# A minibinder interface on a Pseudomonas phage tail protein

The target is a phage tail protein from Pseudomonas.

Target sequence: MSVTNSLSTNAQKAQFIGTIGEHPFETTTAQVEQTDNSIAFTTTHRDDGDGSEELYIRFSKAITPDEVRQLTGSRTDQVWVQLKRSENPRAYPYVEGSLTLNKISDHPFAVIGSVYAVTQDPELKLDVKFEVTV

Starting minibinder: FSQEELKRLLEPFKDLVENPPEDEEELNNLVEYIYGYLRFMTGLPVKVAMIKPGILYVEVGGKKYLMKVKDGVVELIQLN

A model of the two together, with the target as the first chain:
């Protein structure tokens, strides 16, 4: 089993809207990465000060649309959500929550979905809806 | 990006590299996770392949490695 090839591009249209903790998370750009088996979005919200929050959402192409998928923190889950903050170089994995994809298509590429999840240490609630086209 | 930093990033995966899932879908998800994690943490080009239980091939930033895990001990060997 391997990941040796991927395709990365900037989204033609991206919208991520919601919150992380008590703060708005709103972005209109994203990098899209595809492997044979998964799709990932990377998007960054920059605060007025100097802070930034980079959200990473990766999911298996085997995921069934409109079915709620649980995030359990397992490294073999079909969905992985991680946060990176400018103040701390480590990733904060979301270990409890759910992701739903309402649309996933390939030609043209389009994904619509939502994620509601909680990371631990610190506990930060993520509640974000997204739409991405290439 | 150093070999010691890579070993530290890979250490949490050592048990699953030594004893990977037998189910093909779960194994694929693990390899994708390690790939995505390294991509996210480093921002560098990455390749990941499970060669066999206990041996993971990893490429980061053009540097090629074998991650060997036996009895919970990680050995990272640079190939180039």
């Amino acid at each position: 089993m391997s990941v040796t090839n991927s395709l990365s591009t900037n989204a033609q249209k991206a919208q991520f809207i919601g919150t992380i903790g008590e703060h708005p998370f709103e972005t209109t750009t994203a990098q899209v990465e595809q492997t044979d088996n998964s799709i990932a979005f990377t998007t960054t919200h920059r605060d007025d000060g100097d802070g930034s929050e980079e959200l990473y959402i990766r999911f298996s192409k085997a995921i069934t649309p409109d079915e709620v998928r649980q995030l359990t923190g397992s490294r073999t889950d079909q969905v992985w959500v991680q946060l990176k903050r400018s103040e701390n170089p480590r990733a904060y994995p979301y270990v409890e929550g759910s992701l739903t994809l309402n649309k996933i298509s390939d030609h043209p590429f389009a994904v619509i979905g939502s994620v509601y999840a909680v990371t631990q240490d610190p506990e930060l609630k993520l509640d974000v809806k997204f739409e991405v086209t290439v | 990006f150093s070999q010691e930093e890579l070993k530290r990033l890979l250490e949490p995966f050592k048990d699953l590299v030594e004893n990977p899932p037998e189910d093909e879908e779960e194994l694929n998800n693990l390899v994708e996770y390690i790939y995505g994690y390294l991509r996210f943490m480093t921002g560098l080009p990455v390749k990941v392949a499970m060669i066999k239980p206990g041996i993971l091939y990893v490429e980061v930033g053009g540097k090629k490695y074998l991650m060997k895990v036996k009895d919970g001990v990680v050995e990272l060997i640079q190939l180039n």

All structures and outcomes here are computational predictions, with no affinities measured.

## The binder's second helix

The first mutant has glutamine in place of Pro12, arginine in place of Asn28 and lysine in place of Arg39. Pro12 grazes the target's Arg75, Asn28 touches its Met1 and hydrogen-bonds to its Asn37, and Arg39 forms a salt bridge with its Glu33. Predicted affinity increases, and all three mutations are kept. Gln12 hydrogen-bonds to Arg75, which proline's side chain cannot do, and this may explain the gain. Arg28 and Lys39 keep the old neighbors but lose the hydrogen bond and salt bridge.

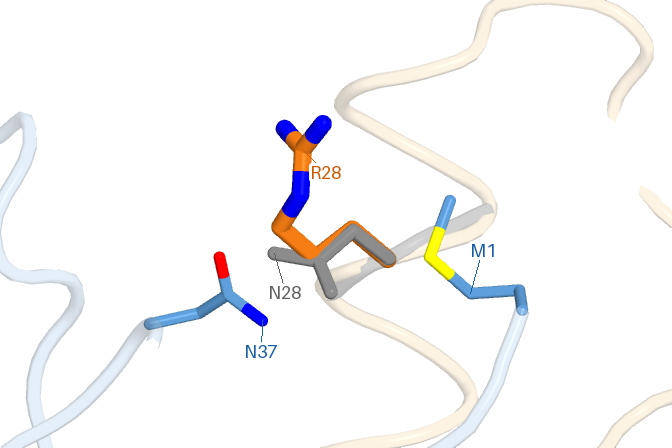
Arginine in place of Asn28 beside target Met1 and Asn37, with the old side chain gray, the new one orange and target residues blue. Only one of the repeated predictions is pictured each time, with dashes for its possible hydrogen bonds; the text follows the consensus of the predictions, so the two can differ.

Next come leucine in place of both Tyr33 and Tyr37, and aspartate in place of Lys39. Tyr33 lies against the target's Arg75 and Trp80 and hydrogen-bonds to its Gln82, Tyr37 skims its Gln82 and Ala91, and Lys39 touches its Glu33. The calculation strongly disfavors this mutant and cannot place it reliably. Leucine lacks tyrosine's ring and hydroxyl, and aspartate may repel Glu33.

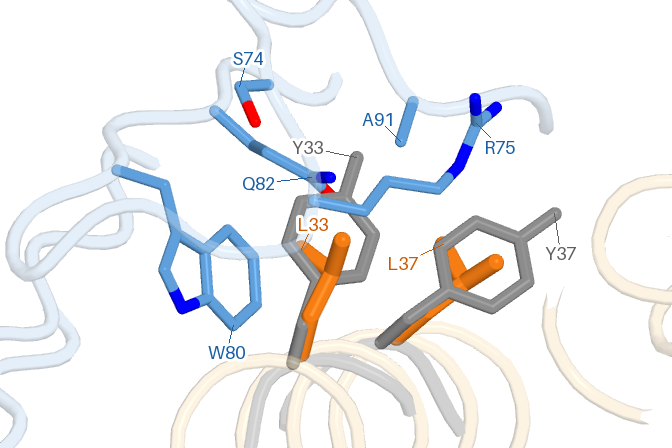
Leucine in place of Tyr33 and Tyr37, overlaid on the earlier pose near target Arg75, Trp80, Gln82 and Ala91.

Another mutant puts tryptophan in place of Glu26, arginine in place of Glu32 and methionine in place of Lys39. Glu26 touches the target's Thr76, and Lys39 its Glu33. Glu32 hydrogen-bonds to target Thr35 and Ser38 and forms a salt bridge with Arg58. Predicted affinity decreases sharply, with no dependable pose. A positive charge facing Arg58 is a plausible cause, though the other mutations may contribute.

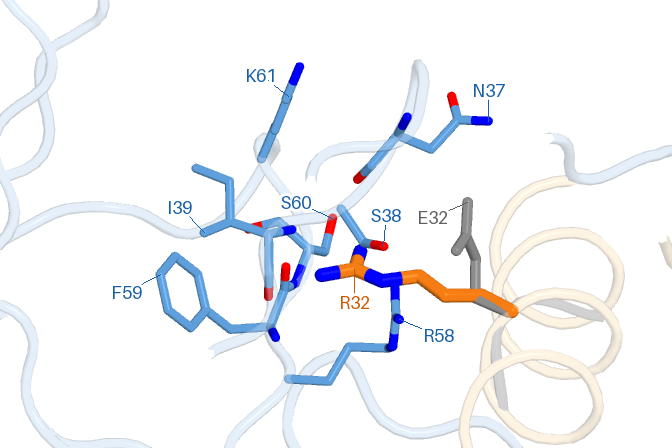
Arginine in place of Glu32, overlaid on the earlier pose near target Asn37, Ser38 and Arg58.

Now asparagine returns in place of Arg28, with histidine in place of Tyr35. Arg28 touches the target's Met1 and Asn37, while Tyr35 sits among its Val3, Thr35 and Arg58 and hydrogen-bonds to its Glu33. The pair is heavily disfavored by the calculation, and the pose becomes uncertain. Since the starting design accommodates Asn28, suspicion falls on histidine, which may be too short to reach tyrosine's partners.

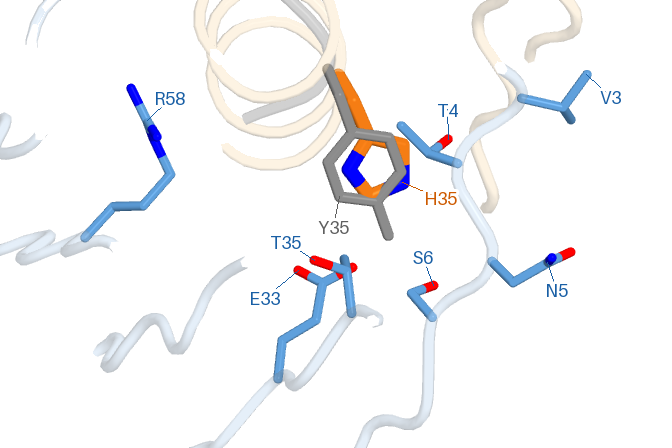
Histidine in place of Tyr35, with target Val3, Ser6, Glu33, Thr35 and Arg58.

## Around the target's N-terminus

Asparagine in place of Arg28 is next combined with lysine in place of Glu24 and glutamate in place of Ala49. On the target, Arg28 touches Met1 and Asn37, Glu24 grazes Met1, and Ala49 rests against Ser2. Predicted affinity decreases. Asn28 recovers its hydrogen bond to Asn37, Lys24 meets Met1 and Glu49 stays by Ser2, so the contacts don't explain the decline.

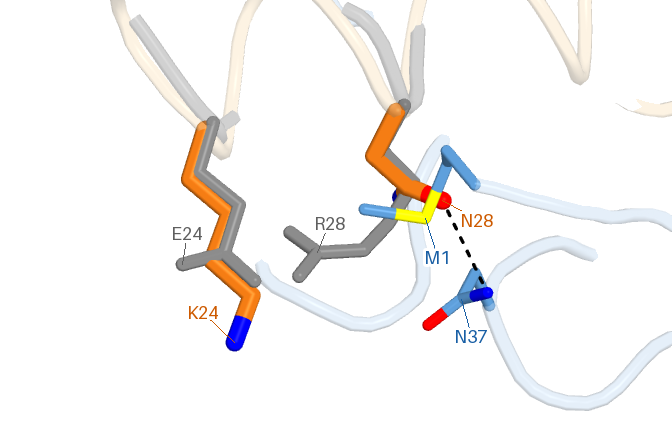
Asparagine in place of Arg28 and lysine in place of Glu24, near target Met1 and Asn37.

The following mutant carries tyrosine in place of Lys7 and histidine in place of Met50. Lys7 has no lasting target contact, and Met50, in the binder's first strand, makes a backbone hydrogen bond with the target's Met1. The calculation favors the pair, making this the best design so far. His50 keeps that bond, and Tyr7 stays clear of the target. Binder Gln12 and Tyr37 settle against target Arg75 and Ala91, respectively, so the benefit may be indirect.

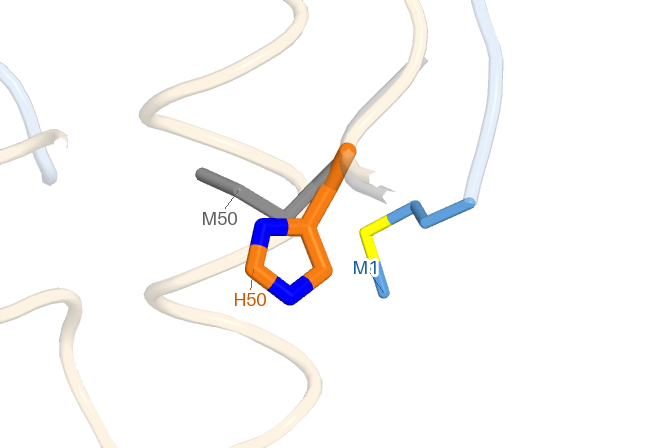
Histidine in place of Met50, beside target Met1.

## Across the target's sheet

Glutamate in place of Gln12 arrives with leucine in place of Phe40. Gln12 hydrogen-bonds to the target's Arg75, and Phe40 nestles among its Glu54, Tyr56, Gln82, Leu83 and Lys84. Predicted affinity decreases steeply, and no reliable complex emerges. Leucine probably covers this broad patch less well than a flat ring, although Glu12 could also matter.

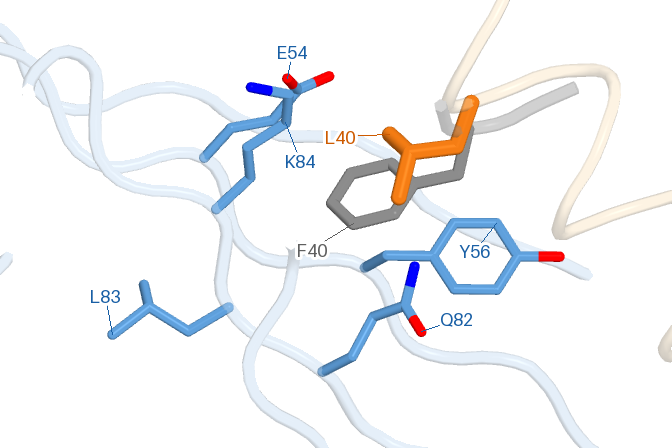
Leucine in place of Phe40, with target Glu54, Tyr56, Gln82, Leu83 and Lys84.

The next mutant has alanine in place of Glu24 and asparagine in place of Gly36. Glu24 brushes the target's Met1, and Gly36 just reaches its Tyr56 and Arg58. The calculation strongly disfavors the result and leaves its placement unresolved. Glycine may let the helix lie close to the sheet, with no room for asparagine's side chain.

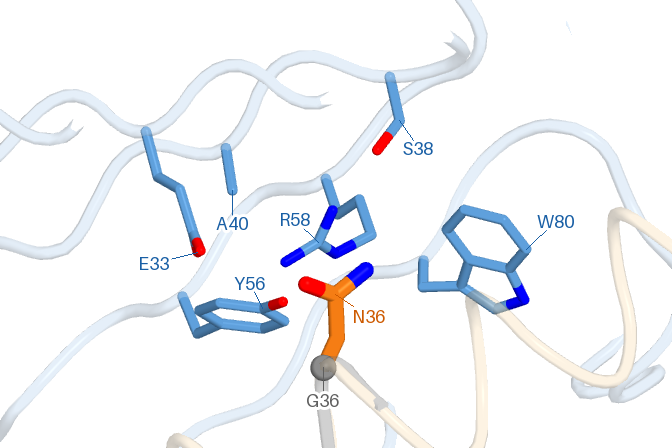
Asparagine in place of Gly36, overlaid on the earlier pose near target Tyr56, Arg58 and Trp80.

## The binder's first strand and its neighbors

Here glutamine goes in place of Glu24, which grazes the target's Met1, and methionine in place of Ala49, which touches its Ser2. Predicted affinity increases, and both mutations carry forward. Neither new side chain makes more than glancing contact. Binder Asn29 gains a hydrogen bond to the backbone of target Asp77, while His50 loses its bond to Met1. A small shift of the whole binder may be responsible.

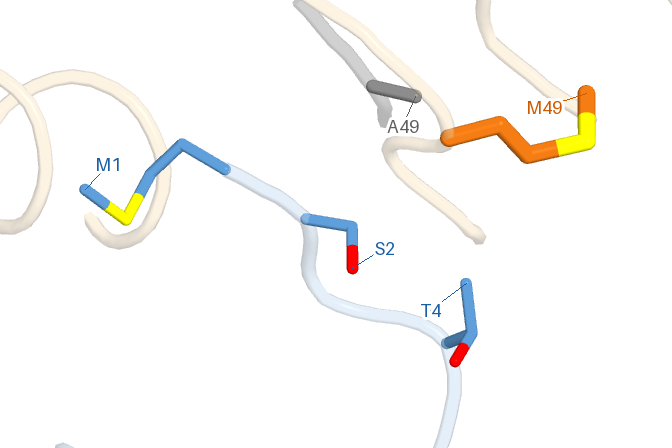
Methionine in place of Ala49, near target Met1, Ser2 and Thr4.

Methionine in place of Phe13 is then paired with arginine in place of Lys47. Phe13 leans on the target's Arg75, and Lys47 on its Thr4. This mutant is disfavored by the calculation. Arg47 still touches Thr4, but Met13 loses steady contact, and the hydrogen bonds from binder Gln12 to Arg75 and Asn29 to Asp77 disappear. Binder Tyr33 gains one to Arg75, perhaps too little to compensate.

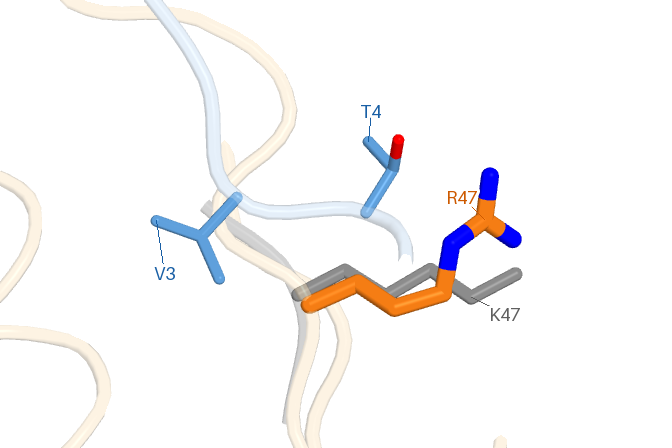
Arginine in place of Lys47, next to target Val3 and Thr4.

Another pairing puts arginine in place of Lys47, which touches target Thr4, and methionine in place of His50, which skims target Met1. Predicted affinity decreases. Both new residues keep those contacts, leaving no obvious structural reason, though the result fits the earlier gain when His50 came in.

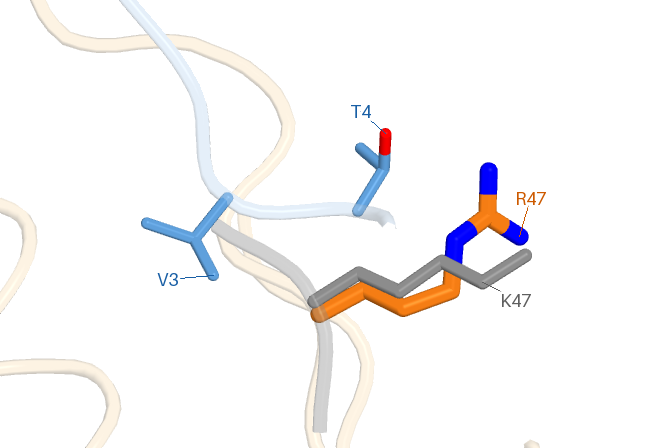
Arginine in place of Lys47, with target Val3 and Thr4.

## Around the target's Arg75 and Ser38

Next are glutamate in place of Gln12 and glutamine in place of Glu32. Gln12 hydrogen-bonds to the target's Arg75, and Glu32 to its Thr35, Asn37 and Ser38. Predicted affinity decreases greatly. Glu12 only brushes Arg75, despite their opposite charges, and Gln32 keeps the bonds to Thr35 and Ser38 but not Asn37. Losing the negative charge near target Arg58 may also hurt.

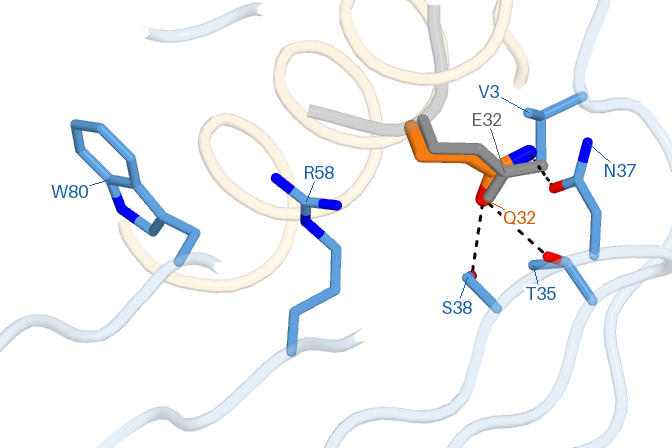
Glutamine in place of Glu32, among target Thr35, Asn37, Ser38 and Arg58.

The next mutant combines methionine in place of Phe13, glutamate in place of Leu16 and lysine in place of Gly43. Phe13 and Leu16 both touch the target's Arg75, while Gly43, in a loop, has no steady partner. The calculation favors this set, which becomes the best design so far. Glu16 forms a salt bridge with Arg75, and Lys43 forms one with target Glu54. These charge pairs probably drive the gain, since Met13 hardly reaches Arg75 and also appeared in a disfavored mutant.

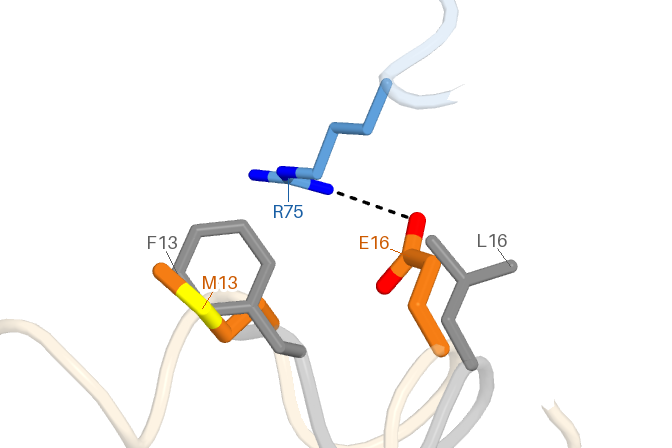
Glutamate in place of Leu16 and methionine in place of Phe13, around target Arg75.

## The sheet and its flanking loops

Histidine in place of Glu26 comes with leucine in place of Phe40 and valine in place of Ile51. Glu26 touches the target's Thr76, Ile51 grazes its Met1, and Phe40 lies among its Thr42, Glu54, Tyr56, Gln82 and Lys84. Predicted affinity decreases sharply, and the pose is unreliable. Both Leu40 mutants behave this way, strengthening the case for an aromatic ring there.

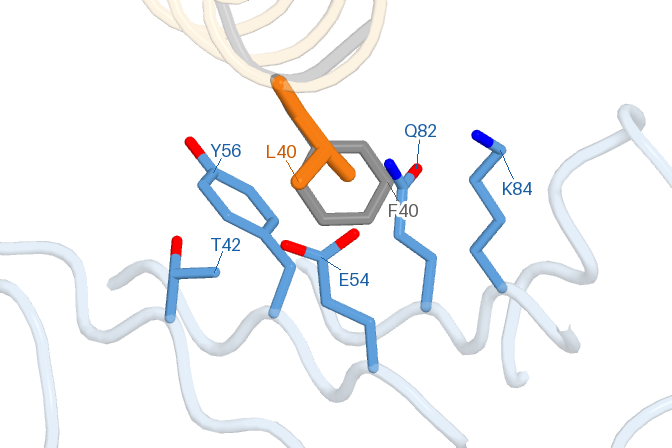
Leucine in place of Phe40, overlaid on the earlier pose near target Thr42, Glu54, Tyr56, Gln82 and Lys84.

Arginine in place of Lys47 and methionine in place of His50 now join phenylalanine in place of Tyr57. Lys47 touches target Thr4, His50 skims target Met1, and Tyr57 makes no regular target contact. The calculation strongly disfavors the trio, although these contacts are unchanged. The first two mutations cost less on an earlier design, so Tyr57's hydroxyl might support the binder's own fold.

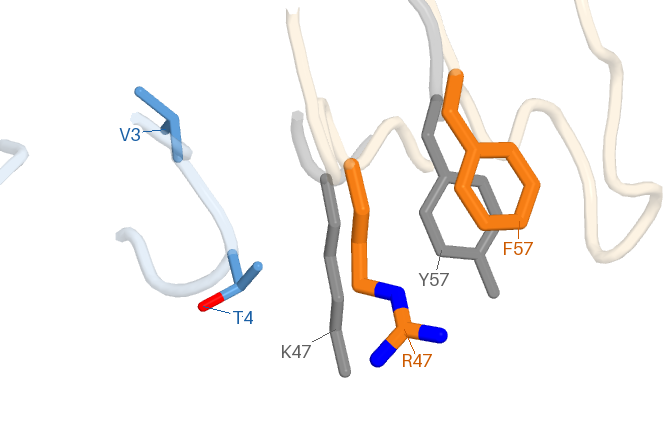
Arginine in place of Lys47 and phenylalanine in place of Tyr57, with target Val3 and Thr4.

Then come lysine in place of Leu30, aspartate in place of Glu32 and arginine in place of Lys47. On the target, Leu30 brushes Arg75 and Thr76, Glu32 hydrogen-bonds to Thr35, Asn37 and Ser38, and Lys47 touches Thr4. A large decrease in predicted affinity follows, with no trustworthy pose. Aspartate keeps the charge but may fall short of glutamate's partners, and Lys30 could repel Arg75.

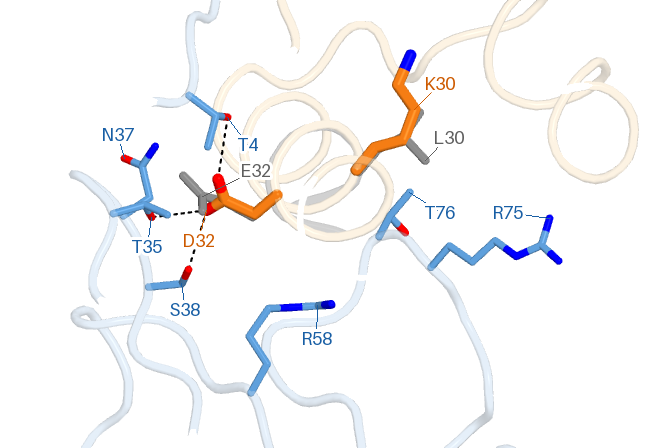
Aspartate in place of Glu32 and lysine in place of Leu30, with target Thr35, Asn37, Ser38, Arg75 and Thr76.

Lysine in place of Glu22, a loop residue with no steady target contact, is paired with leucine in place of Glu26, which touches target Thr76. Predicted affinity decreases. Leu26 still meets Thr76 and Lys22 remains unengaged, but binder Val31 loses touch with target Met1 and Ser2. That slippage may matter, although binder Glu32 regains its salt bridge with target Arg58.

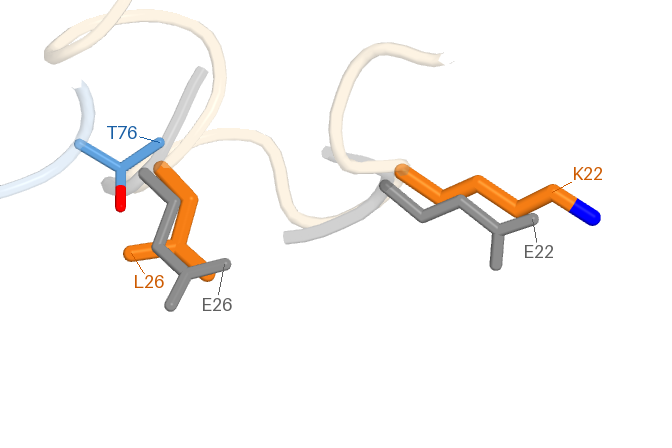
Leucine in place of Glu26 and lysine in place of Glu22, with target Thr76.

Another mutant has methionine in place of the binder's Phe1, leucine in place of Glu26 and arginine in place of Lys47. Phe1 has no lasting target contact, while Glu26 touches target Thr76 and Lys47 target Thr4. Predicted affinity is essentially unchanged, and the mutations are not kept. Leu26 and Arg47 preserve the old contacts. Both seem tolerable here, so neither can be assumed to explain earlier declines alone.

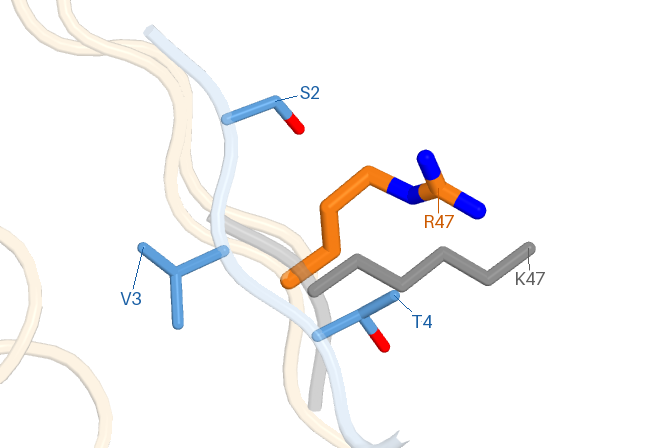
Arginine in place of Lys47, near target Ser2, Val3 and Thr4.

## What this target wants from a binder

The best design overall is the mutant that introduced Met13, Glu16 and Lys43. It also carries Tyr7, Gln12, Gln24, Arg28, Lys39, Met49 and His50. Its modelled interface is confident, and its predicted affinity is far higher than the starting design's.

Final sequence: FSQEELYRLLEQMKDEVENPPEDQEELRNLVEYIYGYLKFMTKLPVKVMHIKPGILYVEVGGKKYLMKVKDGVVELIQLN

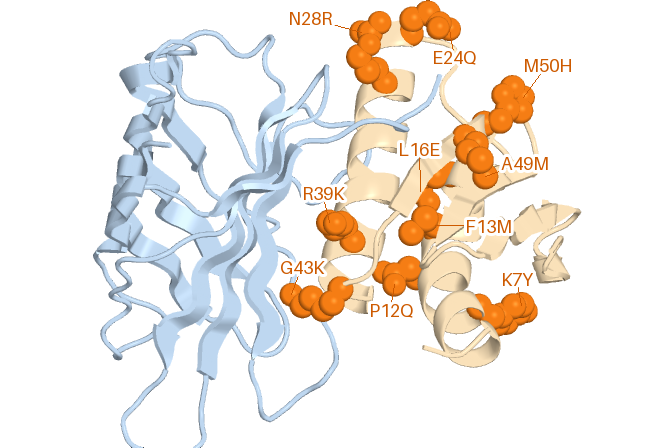
The final complex, with the target pale blue, the binder pale orange and side chains that differ from the start as orange spheres.

Mutations always came in groups, so preferences at single positions are inferences. The predictions favor a second helix with aromatic side chains: Tyr33 against the target's Arg75 and Trp80, Tyr35 hydrogen-bonding to its Ser6 and Glu33, and Phe40 on the patch around its Tyr56. Binder position 32 appears to need both the reach and the charge of glutamate to engage target Thr35, Asn37 and Ser38.

At the edges, the predictions favor complementary charges, with binder Glu16 facing target Arg75 and binder Lys43 facing target Glu54. The target's N-terminus rests against binder Leu27, Arg28 and Val31, and a backbone hydrogen bond joins binder Val48 to target Val3.

The calculation disfavors mutants that shrink the helix's aromatics, replace Glu32, add bulk at Gly36 or put glutamate at position 12. An acid at 39 or a base at 30, each near a like charge on the target, also looks best avoided.